User: What surface of this hydrolase does the nanobody cover?

Target hydrolase: MIYCFDIDGTICTLTFNSSYEKAQPFPEMLKKINSLYDEGHRIIFFTARGCTSGIDHTDLTLRQLEEWGVKYHELIMNRKPHYDLLVDDKAINVEDFKRATGLK

Starting nanobody: QVQLQESGGGLEQPGGSLRLSCATSGVFLTIGAMGWYRQAPGKQRELVATFYSSGGIRYADFVEGRFTISRDNAKNTVYLQMNGLRPEDTAVYYCHAILRDSSSNILRQYWGQGTQVTVSS

Structure prediction before any mutation:
């Protein structure tokens, strides 16, 4: 399958005032993503970082993904619109994903 | 089409030096990150050194100041100068690049075929 994950609030904590350098990873979510990768699924990260402010957070994001040891094929920066709620037929909420996959 | 070509591996004595090169060919892409990973037999692939487009550099802790990553933008080439080689540095060294497609703004990972570094015990 092809999985598309958000970053902030999904694989790491939310931060105040776009202080993304302070984000802390969710180890069990990262382990699950790496398991999906090792099983042959494609992993895409799609983030809204910098889309409202216009600040390019690519270097920080690449460093964090490397430091957190998460495996992925593609990272999409600067294309995700800001929204409050996504309605889509191929979407799952983070909490429902955790329940479906046995994560806490 | 992206190709990463490593060179400069080989057999060396403890305390010796090697210089690895990685050339990028034939693509209309920009660098997000570029650097080196290594994989010893029976071990996981691990970061050695990387640089980011903004100029930031990261080294793995085991490097301990012995290796230096550098770039030559005119030749689209990245180097790893390896000094003070130890037997535990024996591994296949892979060039790694995260390249941005300017038309789609997607960052993708690319790997070289690897070059063997062997440090005699």
């Amino acid at each position: 399958m092809i999985y598309c994950f958000d970053i902030d609030g999904t694989i790491c904590t939310l931060t105040f005032n776009s202080s993304y350098e302070k984000a802390q990873p969710f180890p069990e979510m990262l382990k699950k993503i790496n398991s999906l990768y090792d099983e042959g699924h494609r992993i895409i990260f799609f983030t809204a970082r910098g889309c409202t402010s216009g600040i390019d957070h690519t270097d920080l994001t690449l460093r964090q993904l490397e430091e957190w040891g998460v495996k992925y094929h593609e990272l999409i920066m600067n294309r995700k619109p800001h929204y409050d709620l996504l309605v889509d037929d191929k979407a799952i909420n983070v909490e429902d994903f955790k329940r479906a996959t046995g994560l806490k | 089409q992206v190709q990463l070509q490593e060179s400069g591996g080989g057999l060396e004595q403890p305390g010796g030096s090697l210089r690895l090169s990685c050339a990028t060919s034939g693509v209309f892409l920009t660098i997000g990150a570029m650097g080196w990973y290594r994989q010893a037999p029976g071990k996981q692939r691990e970061l050695v050194a990387t640089f980011y487009s903004s100029g930031g550099i990261r080294y793995a802790d085991f490097v301990e100041g012995r290796f230096t990553i550098s770039r030559d933008n005119a030749k689209n080439t990245v180097y790893l100068q390896m000094n003070g080689l130890r037997p535990e540095d024996t591994a296949v060294y892979y060039c790694h690049a995260i390249l941005r497609d300017s038309s789609s703004n997607i960052l993708r990972q690319y790997w070289g075929q690897g070059t063997q570094v062997t440090v005699s015990s």

Reply: It covers a target helix bearing T58, D59, L62, R63 and E66, plus the strand from E74 to M77 and nearby loop residues Y72 and R79. The binder's CDR2 faces the helix, while CDR3 runs along the strand. Numbering is sequential along each chain, with no antibody scheme. All structures and binding effects here are computed, not measured.

User: How would you sort the binder changes S103E and L107I: stronger, weaker or no change?

Reply: Weaker, as predicted. In CDR3, L107 packs against the target's T58 and L75 and forms a backbone hydrogen bond with L75. Isoleucine keeps the L75 contacts but loses T58, perhaps because it branches nearer the backbone. E103 retains serine's backbone bond to target R79. The starting design remains the current lead.

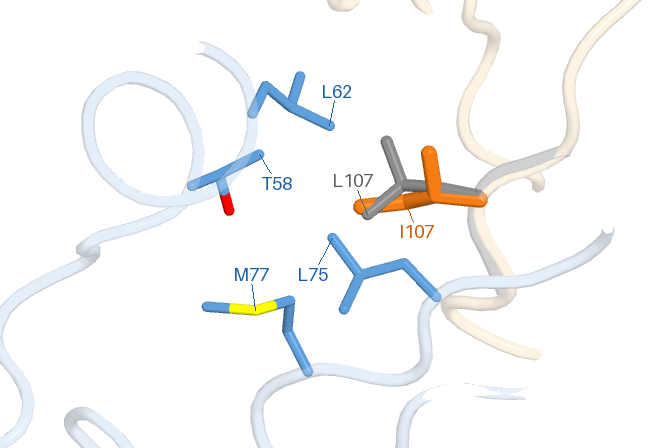
L107I beside target T58, L62, L75 and M77, with the old side chain gray, the new one orange and target residues blue. Dashes in these pictures mark polar contacts in a single prediction; the text follows the consensus of the predictions, so the two can differ.

User: I'm worried S53P with S103H might wreck binding. Should I be?

Reply: No, predicted binding stays about the same. Proline in CDR2 gives up a hydrogen bond to the target's D59, and H103 only grazes target R79. Neither original bond seems essential, but the changes aren't kept.

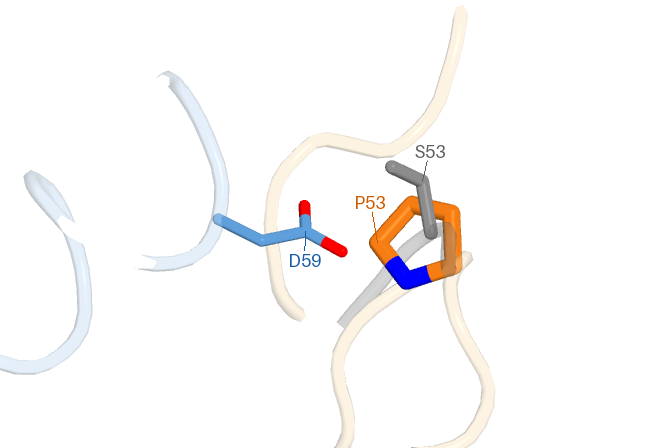
S53P next to target D59.

User: Are S103Y and L107Q expected to increase affinity?

Reply: No, a large decrease is expected. Y103 loses the backbone bond to target R79, while Q107 holds the target's L75 but loses T58. Since losing the R79 bond was just tolerated, the likelier cause is a polar amide replacing leucine's hydrophobic packing.

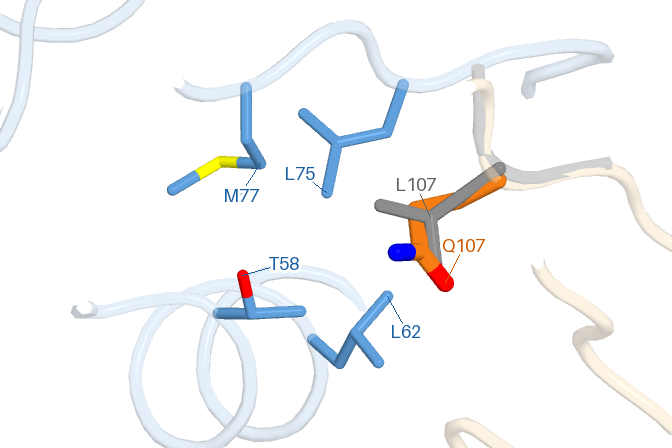
L107Q among target T58, L62, L75 and M77.

User: Does R58G with R108V make a stronger binder, a weaker one or neither?

Reply: A weaker one, by prediction. The binder's R58 forms salt bridges with target E66 and E67, and glycine makes no lasting contact. V108 still rests against target E74 but cannot pair with its charge. Either loss could contribute.

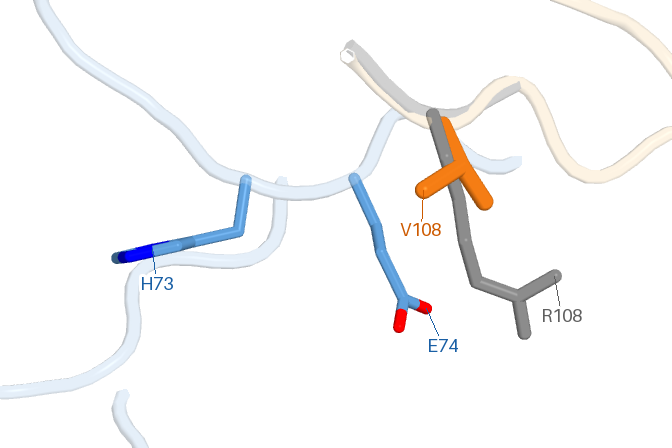
R108V near target H73 and E74.

User: Should I fear for binding with Y52W and S103L?

Reply: No, the model shows little difference. In CDR2, tryptophan keeps tyrosine's packing on the target's L62 and R63, though not D59, and L103 keeps the backbone bond to target R79. The binder's R58 also lets go of target E67. A larger ring seems to fit without helping, so the lead is unchanged.

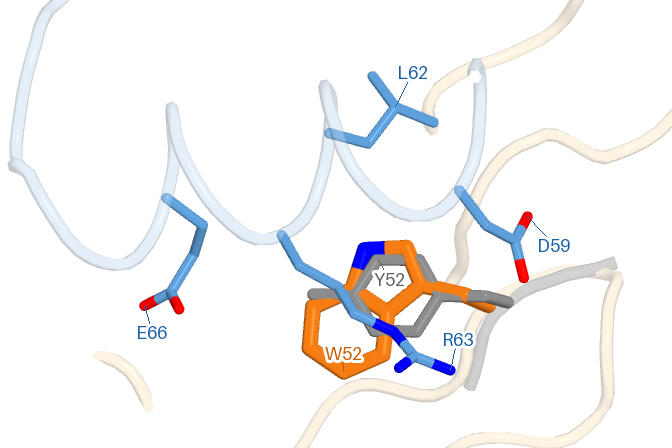
Y52W against target D59, L62, R63 and E66.

User: Should affinity rise with Y52F and R58N?

Reply: Yes, an increase is expected. Without the hydroxyl, F52 packs on the target's L62, R63 and E66, leaving D59. N58 trades arginine's salt bridges for a hydrogen bond to target E66. The binder's T50 now also bonds to and packs on E66, and its S54 bonds to target R63. The pair may let CDR2 settle more snugly on the helix. This design becomes the current lead.

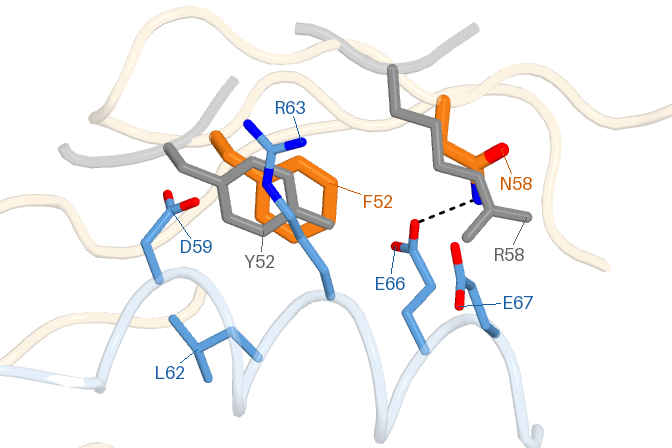
Y52F and R58N along target D59, L62, R63, E66 and E67.

User: Where do G32L and L107F fall: stronger, weaker or unchanged?

Reply: Much weaker, the prediction says. In CDR1, L32 packs on target L62, which glycine only brushed. F107 keeps the target's T58 and L75 but swaps L62 for M77, and the binder's R100 loses its bonds to target D56 and T58. Two enlarged side chains may crowd this area, though their effects can't be separated.

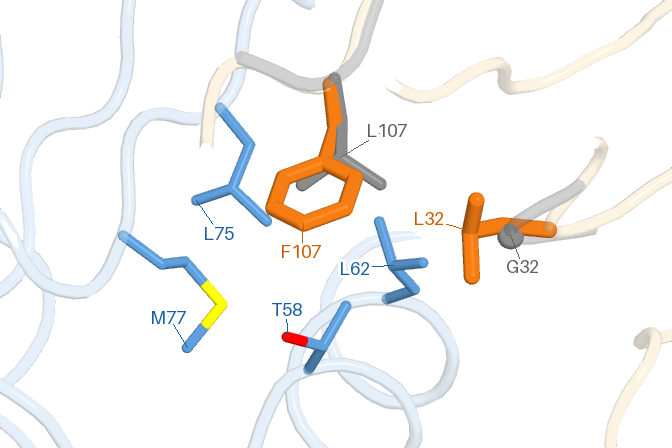
L107F and G32L around target T58, L62, L75 and M77.

User: Could N105D with L107Y ruin binding?

Reply: It seems not, as modelled binding is about level. In CDR3, D105 exchanges a hydrogen bond to the target's M77 backbone for a salt bridge with R79. Y107 keeps the backbone bond to target L75 and packs on T58 and M77, while binder R100 again loses its partners. A ring at 107 can therefore be tolerated, possibly with the salt bridge compensating. The lead stands.

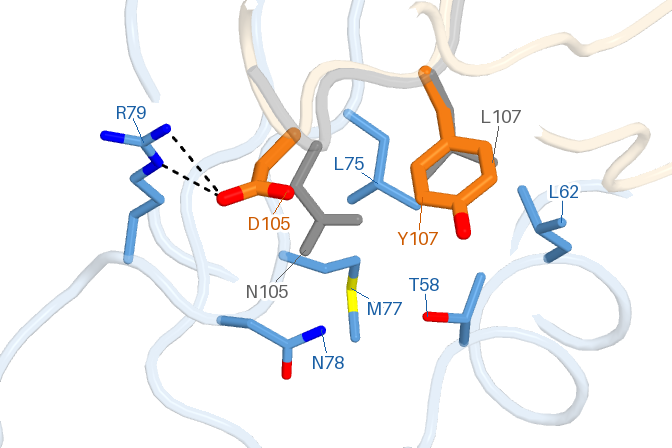
L107Y and N105D by target T58, L62, L75, M77 and R79.

User: Would you expect higher affinity from L107K and Q109H?

Reply: No, far lower affinity is expected. The model cannot place this binder reliably, so its contacts are unknown. In the lead, L107 lies against the target's T58, L62 and L75, and Q109 bonds to the target's Y72 backbone. A charge in that largely hydrophobic spot is a plausible cause.

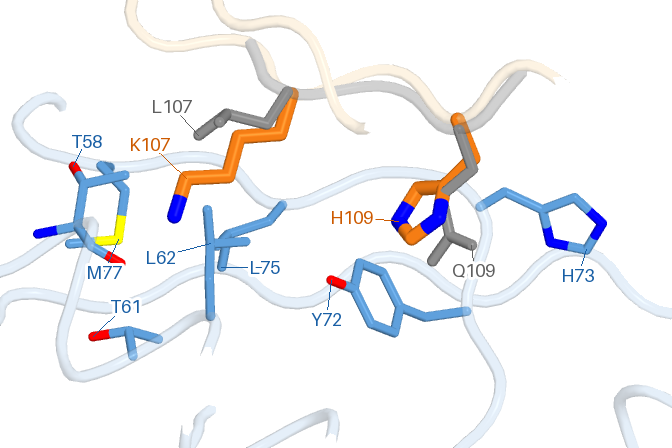
L107K and Q109H laid onto the earlier design's pose, near target T58, L62, Y72, H73 and L75.

User: Which bin suits S54Y with I98V: stronger, weaker or no change?

Reply: Weaker predicted binding. S54 hydrogen-bonds to the target's D59 and R63, whereas tyrosine only leans on D59, its hydroxyl presumably too far out. In CDR3, V98 still touches target L62 but with one carbon fewer, which may also cost something.

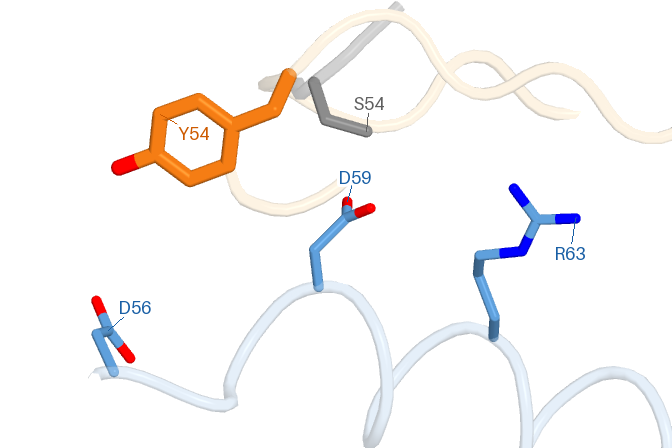
S54Y near target D56, D59 and R63.

User: Is there reason to worry about G56N and R108D?

Reply: No, they leave predicted binding roughly alone. In CDR2, N56 adds a hydrogen bond to target D59 and packs on R63, which binder S54 releases. D108 replaces the salt bridge to target E74 with neighboring negative charges. Gains and losses may cancel, or that bridge may matter little. Neither change is kept.

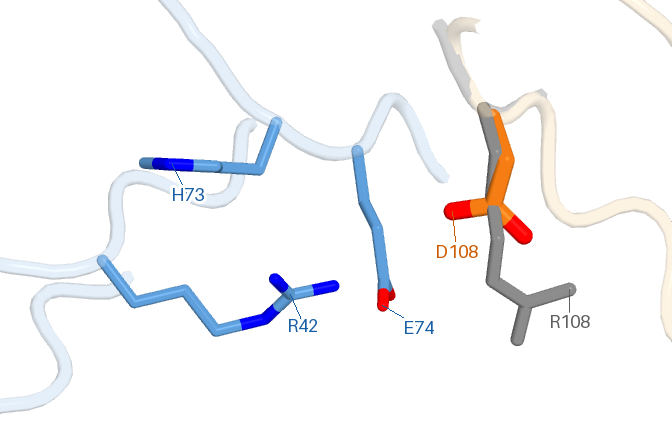
R108D beside target R42, H73 and E74.

User: Are F52Y and S104D expected to improve affinity?

Reply: No, a decrease is expected. Tyrosine hydrogen-bonds to target E66 instead of packing on it, and D104 keeps serine's backbone bond to target R79. Elsewhere, binder S54 loses target R63, and binder R100 loses its salt bridge to target D56. The added bond apparently doesn't offset these losses.

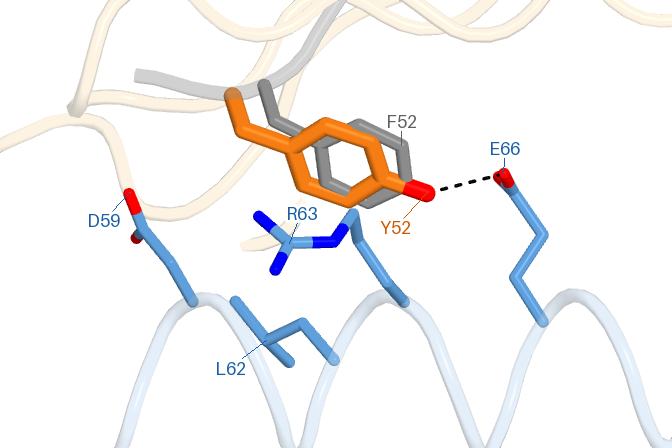
F52Y facing target D59, L62, R63 and E66.

User: And F52Y with T50S: stronger, weaker or the same?

Reply: Weaker in the model. S50 keeps the hydrogen bond to target E66 but, lacking threonine's methyl, stops packing there. Y52 again bonds to E66, and binder S54 again loses target R63. Both designs restoring tyrosine fall behind, which suggests phenylalanine suits this spot better, although each carries a second change.

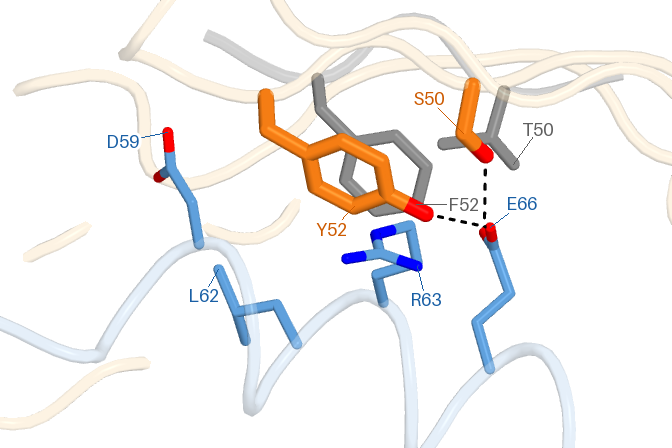
F52Y and T50S with target D59, L62, R63 and E66.

User: Might F52L with R108Y damage binding?

Reply: Yes, binding is predicted to worsen sharply, and no dependable arrangement of the complex emerges. The changes remove the ring lying on the target's L62, R63 and E66, and the salt bridge to target E74. Losing that bridge was tolerated with D108, so the missing ring is a suspect, though tyrosine's bulk at 108 could also interfere.

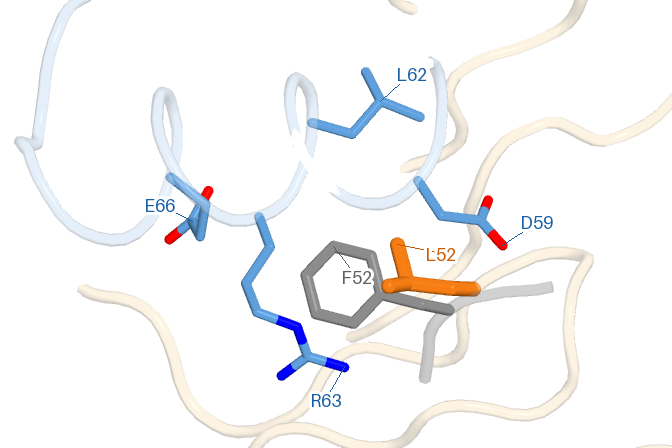
F52L by target D59, L62, R63 and E66.

User: Do S103E and Q109E raise the expected affinity?

Reply: Yes, an increase is expected. Q109 engaged the target's Y72, whereas E109 hydrogen-bonds to target Y37, packs on Y37 and H73, and pairs backbones with H73. Binder I98 gains target Y72, though binder R100 loses its salt bridge. Position 103 has no steady contact before or after, so the contacts point toward E109 without proving it responsible. Both changes enter the current lead.

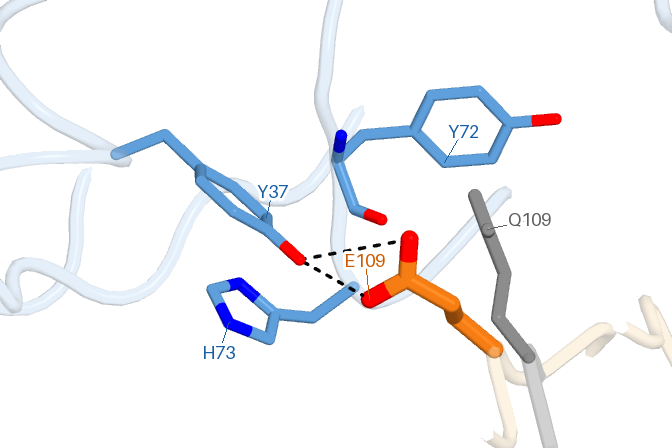
Q109E among target Y37, Y72 and H73.

User: How would you class T50Y with L107A?

Reply: As a much weaker binder, by prediction. Y50 packs on target E66 but loses the hydrogen bond. A107 keeps the backbone bond to target L75 yet no longer packs on T58 or L75, probably leaving a gap. Binder S54 also loses its bond to target D59, and binder I106 leaves target I76. The return of binder R100's salt bridge doesn't rescue the design.

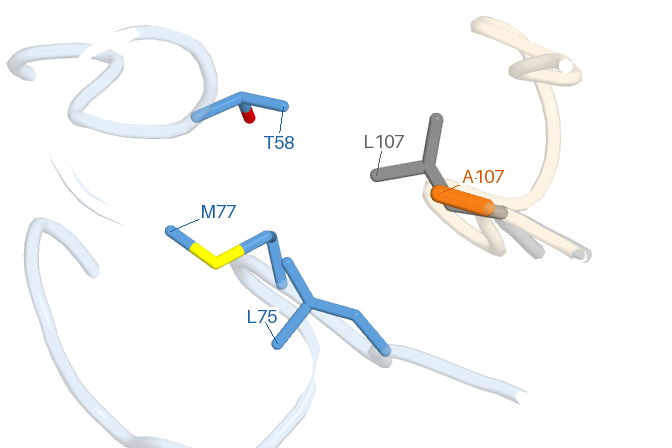
L107A near target T58, L75 and M77.

User: Should I worry that G56S and N105W will hurt binding?

Reply: No, they are predicted to enhance it. N105 by now hardly reaches target R79, while tryptophan packs against it and pairs backbones with target M77. A broad ring plausibly suits arginine's flat, charged end. S56, like glycine, only skims target R63, and binder S54 and S104 lose their bonds to R63 and R79. W105 looks the likelier contributor, but both changes are carried forward.

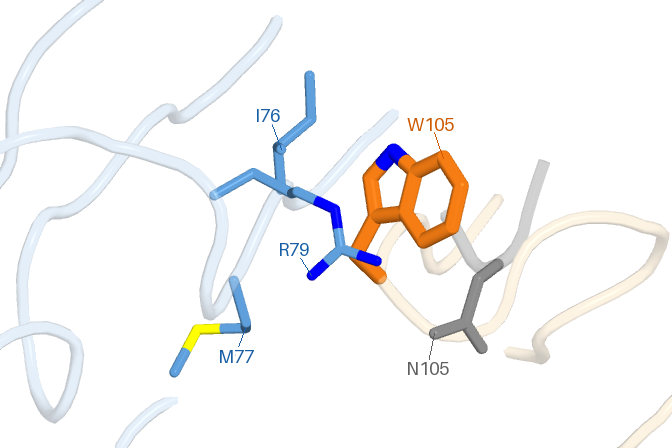
N105W alongside target I76, M77 and R79.

User: Which design comes out best overall?

Reply: That one, combining Y52F, G56S, R58N, S103E, N105W and Q109E. It is predicted to bind far better than the start, with a confidently modelled interface.

Final nanobody: QVQLQESGGGLEQPGGSLRLSCATSGVFLTIGAMGWYRQAPGKQRELVATFFSSGSINYADFVEGRFTISRDNAKNTVYLQMNGLRPEDTAVYYCHAILRDSESWILREYWGQGTQVTVSS

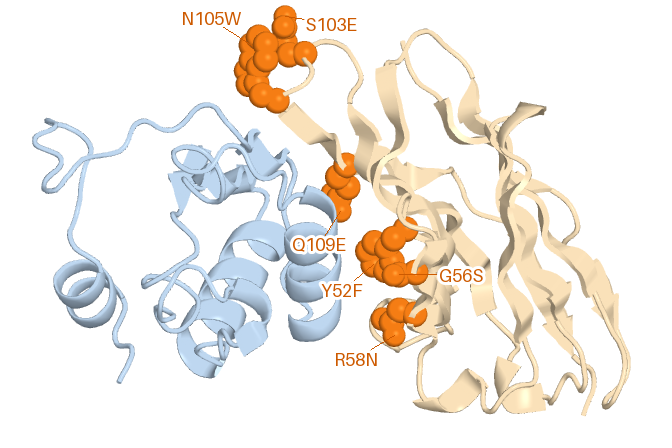
The final complex, with the target pale blue, the binder pale orange and side chains that differ from the start as orange spheres.

User: What does this target want from a binder?

Reply: On the helix, the predictions favor an aromatic ring at binder position 52, preferably phenylalanine, over the target's L62, R63 and E66. Compact hydrogen-bonding side chains suit its surroundings: T50 and N58 for target E66, and S54 for target D59.

Along the strand, they favor backbone pairing from binder positions 105, 107 and 109, with tryptophan against target R79, leucine against target T58 and L75, and glutamate reaching target Y37. Binder I98 and I106 add hydrophobic packing, while position 103 seems permissive.

The predictions argue against alanine, glutamine or lysine at binder position 107, tyrosine at 50 or 54, and leucine at 52. Because the changes come in pairs, each preference is an inference.